The target is an antitoxin Xre/MbcA/ParS-like toxin-binding domain-containing protein from Gammaproteobacteria.

Target sequence: MTQKMNLEDRIALTRAIVGLLDSWGLGAAEQIALLALPEGTRPGAVRQYRQSTPFPESAQLMERIEHLIGIADALRTSYPHNAHMGNIWMNRVNHRFDNRTPLRAMLEDGLGGIIAVRTHLDCAYDWHISGSGAKPG

Starting binder, the first reference: NELREFLRFFRLILRVLKILLSQLASDPDNPDDRKLAKKIYKIYKKYFPKAQEALKEIEEEEAQ

Structure prediction before any mutation:
Amino acid sequence: MTQKMNLEDRIALTRAIVGLLDSWGLGAAEQIALLALPEGTRPGAVRQYRQSTPFPESAQLMERIEHLIGIADALRTSYPHNAHMGNIWMNRVNHRFDNRTPLRAMLEDGLGGIIAVRTHLDCAYDWHISGSGAKPG
Amino acid sequence: NELREFLRFFRLILRVLKILLSQLASDPDNPDDRKLAKKIYKIYKKYFPKAQEALKEIEEEEAQ
């Protein structure tokens, strides 16, 4: 039940999420693409989400948000002493993503790219527990 | 199921709060980060009792 979160609380959560994406160096068009916001969404809508408008309620959007926040969480766990490592890591070429930046991989590969980035980060820290040396599962 | 959807949303609040607190621990003098973390923490506290109720109901369903 997602009901009954009041407007002010939804706005605050939306602002926090957009702020986390901003910290990766994303522009408005990139955030629109990663969030799979509706066709015709203008860059000004991201500014409004940053300030005064809650995200629309959509299963697709919620799925995107959950994966992206999972990535942010994994980056904070991996690099707890440097708040800027999320930006650095996101924008550094990585051979695991066909010699693209993780950000480029997500933009080009859509939801599949987002899941691949999240899985990579989760697997890198979970593999000693599983004993497999491969992704969990 | 509305209970599980609520808990999914509450889990998102928790994860956002964790990230914000981690950022604040790395740069504690940033007033914007402190203000935002406090606001998300208040949201967490506000919805926590409903999350506890939802978890209890799910555990009772699964025990049956």

Every structure and binding outcome here is a computed prediction, not a measurement.

## Position 19

By the model's reckoning, mutating isoleucine 19 to lysine makes a far weaker binder. Ile19, on the binder's first helix, packs against the target's Leu20, Ala72 and Asp73, but the mutant has no reliable bound structure. Burying a long, charged side chain probably costs more than nearby Asp73 can repay. The reference stays.

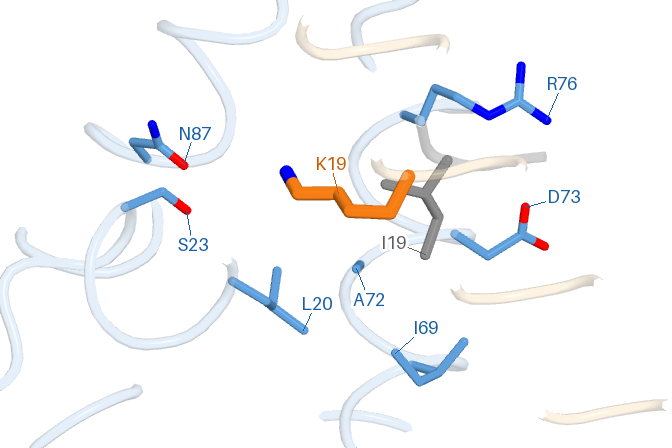
Isoleucine 19 to lysine near the target's Leu20, Ala72 and Asp73, with the old side chain gray, the new one orange and target residues blue. Dashes in these pictures mark polar contacts in a single prediction; only those that persist from model to model count as bonds in the text.

## Positions 6, 18 and 19

If phenylalanine 6 to alanine, lysine 18 to arginine and isoleucine 19 to valine are introduced, the predicted verdict is improved binding. Position 6 has no steady contact either way, and Arg18 gives up the lysine's salt bridge to the target's Asp73. Val19 sits against the target's Ile69, Ala72 and Asp73, while the binder's Leu20 gains contact with the target's Ala16 and Ile17. The smaller valine may let the helix settle better, though no mutation is tested alone. This mutant becomes the reference.

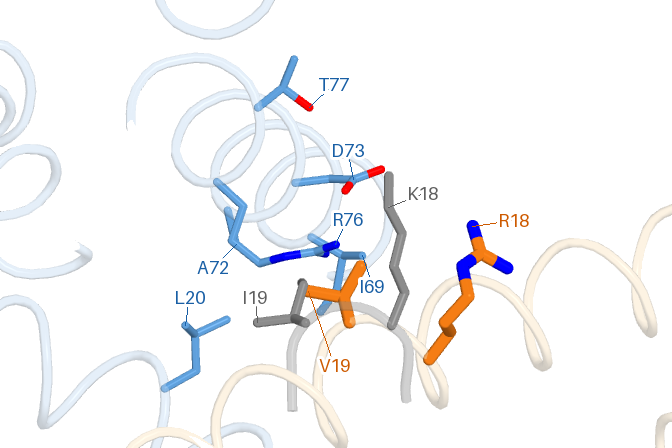
Isoleucine 19 to valine and lysine 18 to arginine, with the target's Ile69, Ala72 and Asp73.

## Position 22

When serine 22 is changed to asparagine, predicted binding stays about the same. Both small polar side chains rest against the target's Arg76, so the exchange seems to add nothing. Ser22 remains.

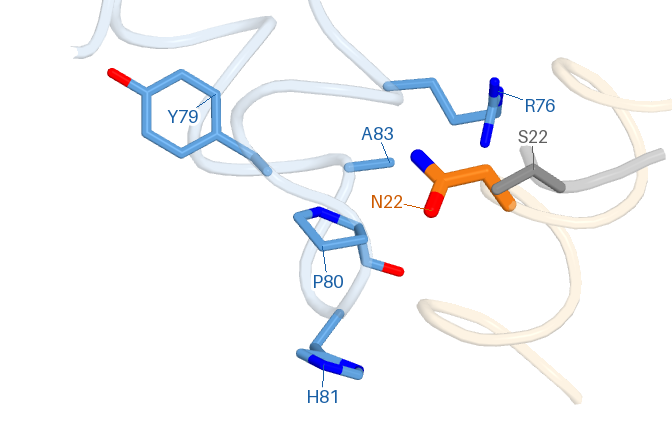
Serine 22 to asparagine near the target's Arg76, with the old binder laid onto the new pose.

## Position 20

The model rates the leucine 20 to phenylalanine mutant a weaker binder than the reference. Leucine reaches the target's Ala16, Ile17 and Ile69, whereas phenylalanine keeps only Ala16. The binder's Gln23 also loses its hold on the target's Leu20 and Ser23. The rigid ring seems to fit this hydrophobic patch poorly, and Leu20 is kept.

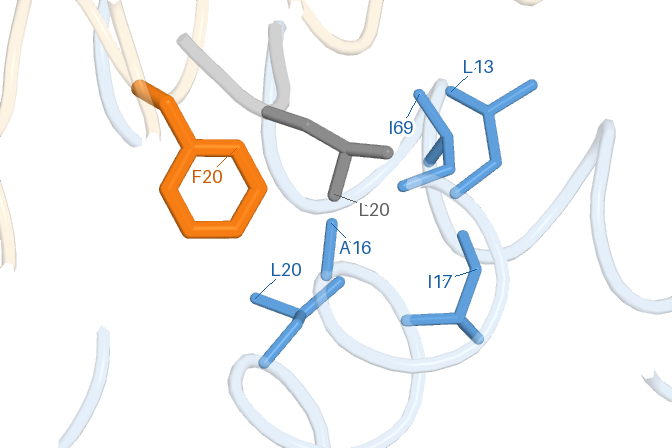
Leucine 20 to phenylalanine, with the target's Ala16, Ile17 and Ile69.

## Positions 12, 23 and 46

With leucine 12 to valine, glutamine 23 to leucine and lysine 46 to proline, the forecast is severely impaired binding. In the reference, Leu12 packs on the target's Glu66, Gln23 hydrogen-bonds to its Ser23, and Lys46 pairs with its Asp9. The mutant cannot be placed confidently. Proline removes the charge and may disrupt the binder's second helix, but the blame cannot be assigned. None of these mutations is kept.

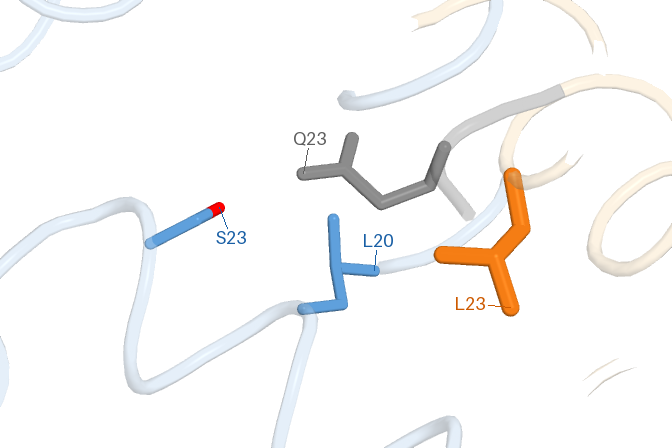
Glutamine 23 to leucine near the target's Leu20 and Ser23, with the mutant laid onto the earlier pose.

## Position 23

When glutamine 23 to phenylalanine is applied alone, binding is expected to strengthen. The hydrogen bond to the target's Ser23 goes, but the ring lies across its Gly19, Leu20 and Ser23. The binder's Arg15 also gains a salt bridge to the target's Glu66. Glycine leaves an open spot on a helix, and covering it with a flat ring plausibly outweighs an exposed hydrogen bond. This is the new reference.

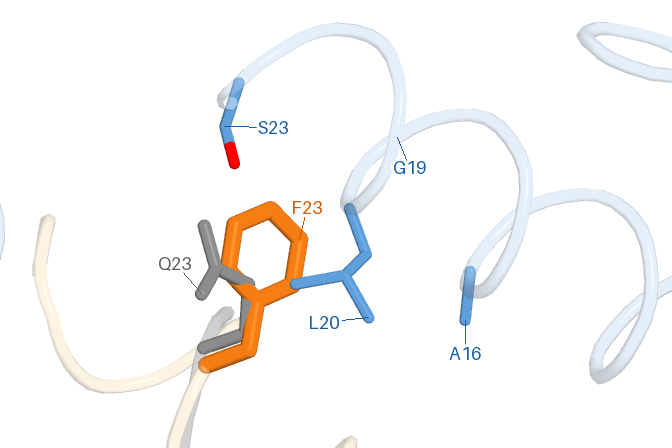
Glutamine 23 to phenylalanine, with the target's Gly19, Leu20 and Ser23.

## Position 9

By the model's estimate, the phenylalanine 9 to tyrosine mutant binds about as well as the reference. Either ring packs on the target's Gln3, and the added hydroxyl finds no hydrogen-bond partner on the target. Phe9 stays.

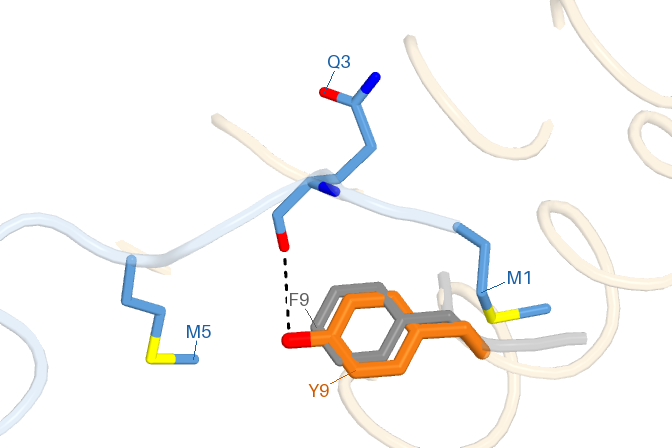
Phenylalanine 9 to tyrosine, with the target's Met1, Gln3 and Met5.

## Position 19 again

If valine 19 becomes leucine, the prediction is a large loss of binding. Valine packs on the target's Ile69, Ala72 and Asp73, while leucine only grazes Ile69 and Ala72. The binder's Leu12 and Leu20 also lose contact with the target's Glu66 and Ile17, respectively. Since isoleucine is tolerated here, the site may need a compact side chain that branches near the backbone. Val19 is retained.

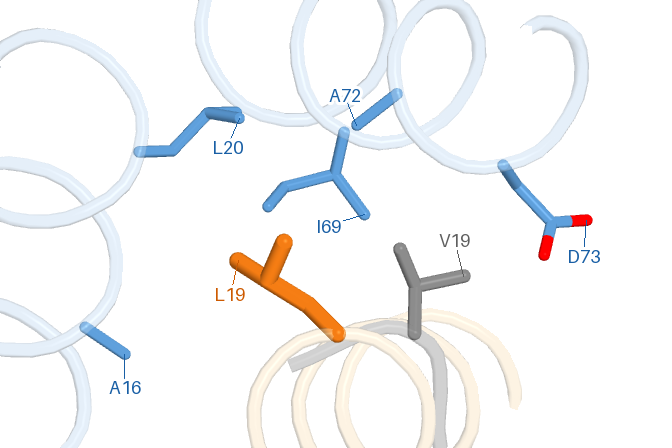
Valine 19 to leucine, with the target's Ile69, Ala72 and Asp73.

## Positions 12, 20 and 47

When leucine 12 to glutamate, leucine 20 to phenylalanine and tyrosine 47 to asparagine are applied, modelled binding weakens sharply. No dependable complex emerges. Glu12 would put a negative charge beside the target's Glu66, Asn47 removes the ring that packs on its Met5, and Phe20 is already unfavorable alone. All could contribute, and the reference stands.

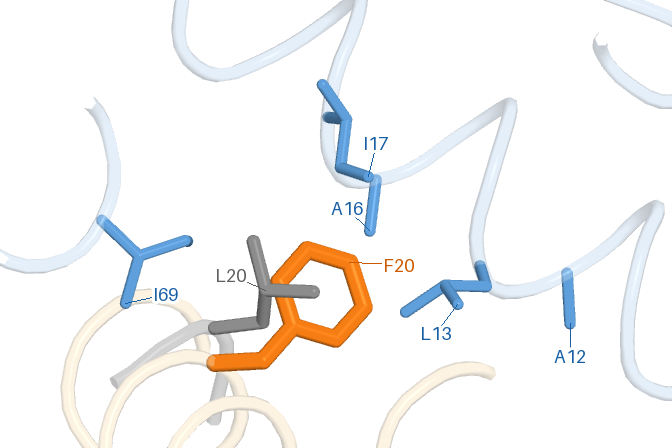
Leucine 20 to phenylalanine near the target's Ala16, Ile17 and Ile69, with the mutant laid onto the earlier pose.

## Positions 10, 47 and 50

The model judges the mutant with phenylalanine 10 to tyrosine, tyrosine 47 to phenylalanine and lysine 50 to tyrosine a stronger binder. Phe10 only brushes the target's Gln3, but Tyr10 packs on Thr2 and Gln3 and hydrogen-bonds to the Gln3 backbone. Phe47 extends the old contact with the target's Met5 to Gln3 and Lys4. Tyr50 also reaches Gln3, where lysine had no steady contact.

Together, the rings from both helices appear to hold the target's N-terminal loop, whose exposed backbone suits a hydroxyl partner. Their individual shares are unknown, and all pass into the new reference.

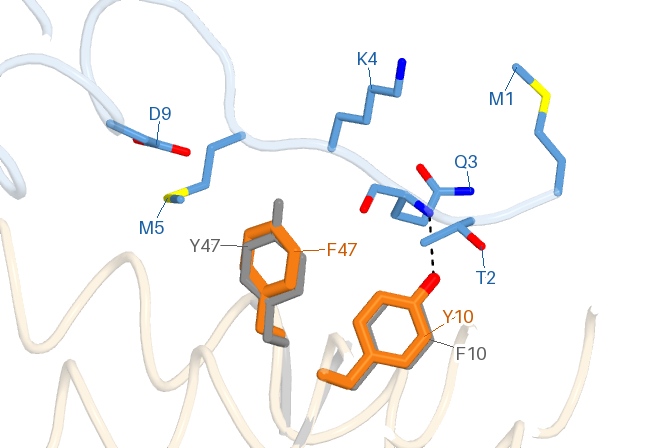
Tyrosine 47 to phenylalanine and phenylalanine 10 to tyrosine, with the target's Thr2, Gln3, Lys4 and Met5.

## Positions 23, 46 and 47

If phenylalanine 23 to tyrosine, lysine 46 to isoleucine and phenylalanine 47 to isoleucine are introduced, the computed verdict is heavy impairment. The model finds no convincing way to dock the mutant. Ile46 cannot form the salt bridge to the target's Asp9, Ile47 removes a ring from the target's N-terminal loop, and Tyr23 adds a hydroxyl to the ring covering its Gly19. These effects cannot be separated, and the reference is unchanged.

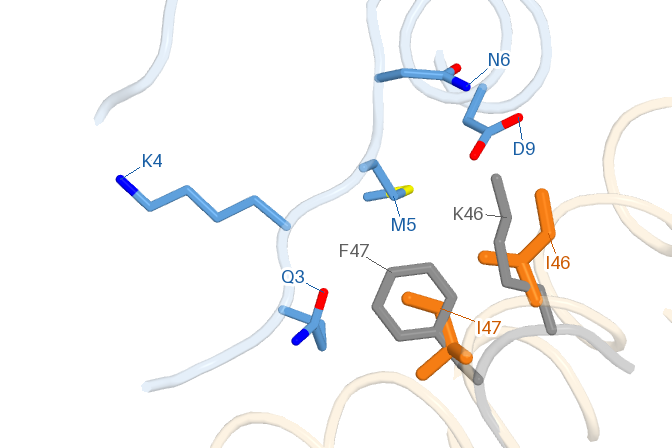
Lysine 46 to isoleucine and phenylalanine 47 to isoleucine near the target's Met5 and Asp9, with the mutant laid onto the earlier pose.

## Positions 12, 20 and 47 again

With leucine 12 to glutamine, leucine 20 to alanine and phenylalanine 47 to tryptophan, binding is expected to weaken greatly. Gln12 keeps contact with the target's Glu66 but loses Met62. Ala20 hardly reaches the target's Ala16 and leaves Ile17 and Ile69 altogether. Trp47 keeps the loop contacts of Phe47, so lost hydrophobic packing on the first helix is the likelier cause. The mutant is set aside.

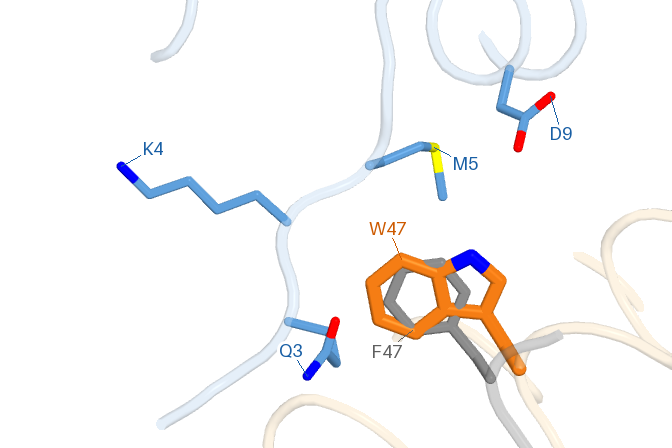
Phenylalanine 47 to tryptophan, with the target's Gln3, Lys4 and Met5.

## Positions 6, 17 and 40

By the model's reckoning, alanine 6 to arginine, leucine 17 to phenylalanine and isoleucine 40 to valine give about as good a binder as the reference. Arg6 adds contact with the target's Met1 and a hydrogen bond to Thr2. Phe17 packs on the target's Met5 and Leu13, where leucine only skimmed Leu13. Val40, however, loses isoleucine's contacts with the target's Ala12 and Ala16. Gains and losses may cancel, and the reference stays.

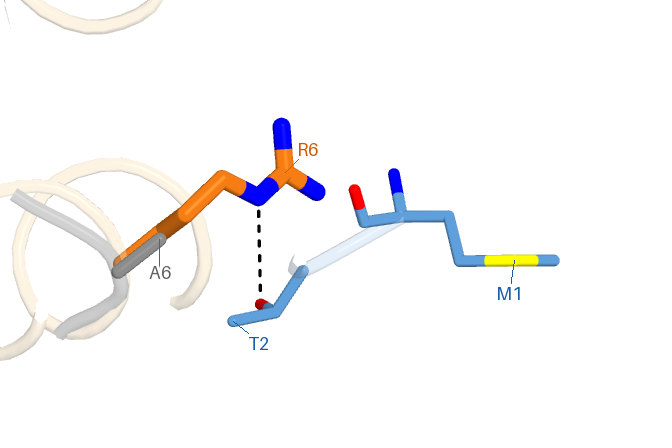
Alanine 6 to arginine, with the target's Met1 and Thr2.

## Positions 23, 39 and 50

If phenylalanine 23 to leucine, lysine 39 to leucine and tyrosine 50 to alanine are introduced, predicted binding falls steeply. The binder shifts, and Leu23 leaves the target's Gly19 patch to graze Ala83. Leu39 packs on the target's Arg15 instead of Ala12, and Ala50 loses its hold on the target's Gln3. Removing rings at both ends of the interface may unseat the binder, though neither change is isolated. Nothing is carried forward.

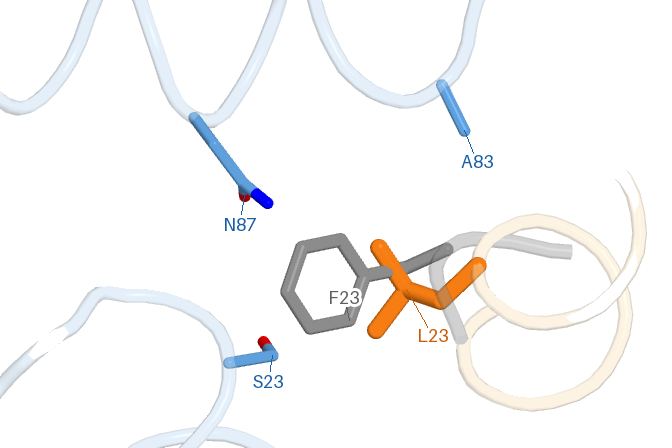
Phenylalanine 23 to leucine, with the target's Ser23, Ala83 and Asn87 and the old binder laid onto the new pose.

## Position 9 again

When phenylalanine 9 to tyrosine is applied to the current reference, computed binding is essentially unchanged. Phe9 lightly touches the target's Thr2 and Gln3, while Tyr9 packs on Thr2 and Lys4. The contacts do not explain why this closer packing brings no gain. Phe9 is kept.

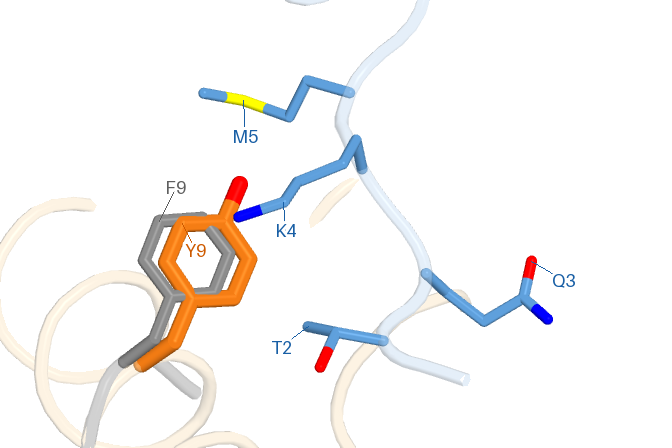
Phenylalanine 9 to tyrosine, with the target's Thr2, Gln3 and Lys4.

## Position 39

The model puts the lysine 39 to glutamate mutant about level with the reference. Lys39 packs on the target's Ala12 but sits near the like charge of its Arg15. Glu39 forms a salt bridge with that arginine and gives up the packing. Water may screen the charge pair, or the lost packing may offset it. Lys39 remains.

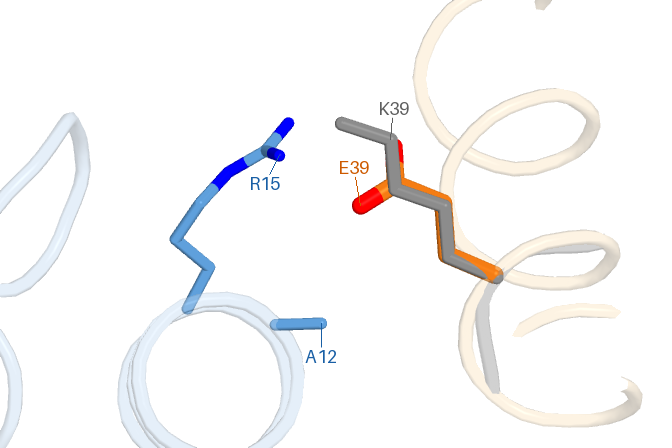
Lysine 39 to glutamate, with the target's Ala12 and Arg15.

## What the target wants

The best design carries Ala6, Tyr10, Arg18, Val19, Phe23, Phe47 and Tyr50. It has a confidently modelled interface and is predicted to bind far better than the starting binder.

Final sequence: NELREALRFYRLILRVLRVLLSFLASDPDNPDDRKLAKKIYKIYKKFFPYAQEALKEIEEEEAQ

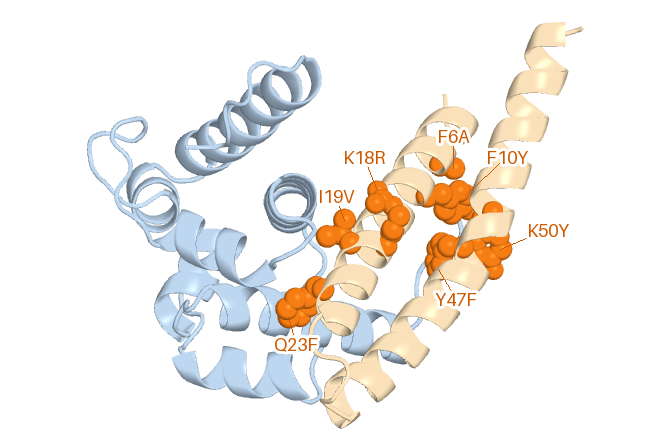
The final complex, with the target pale blue, the binder pale orange and side chains that differ from the start as orange spheres.

The predictions favor closely fitted hydrophobic side chains on the binder's first helix: leucine at 12, valine at 16 and 19, and leucine at 20, against the target surface around Ala16, Ile17, Met62, Ile69 and Ala72. They also favor phenylalanine at 23 over the target's Gly19, and aromatic rings at 10, 47 and 50, as a group, around its N-terminal loop.

On the second helix, the binder's Leu36 and Ile40 cover the target's Ala12 and Ala16. The binder's Arg15 and Lys46 pair with the target's Asp73 and Asp9, though neither salt bridge is tested alone. The substitutions tried at binder positions 9, 22 and 39 make little predicted difference.

The predictions argue against lysine or leucine at binder position 19 and phenylalanine at 20. Less directly, since these changes come in combinations, they discourage shrinking position 20, making 12 polar, replacing Lys46 with proline or isoleucine, and removing the rings at 23, 47 and 50.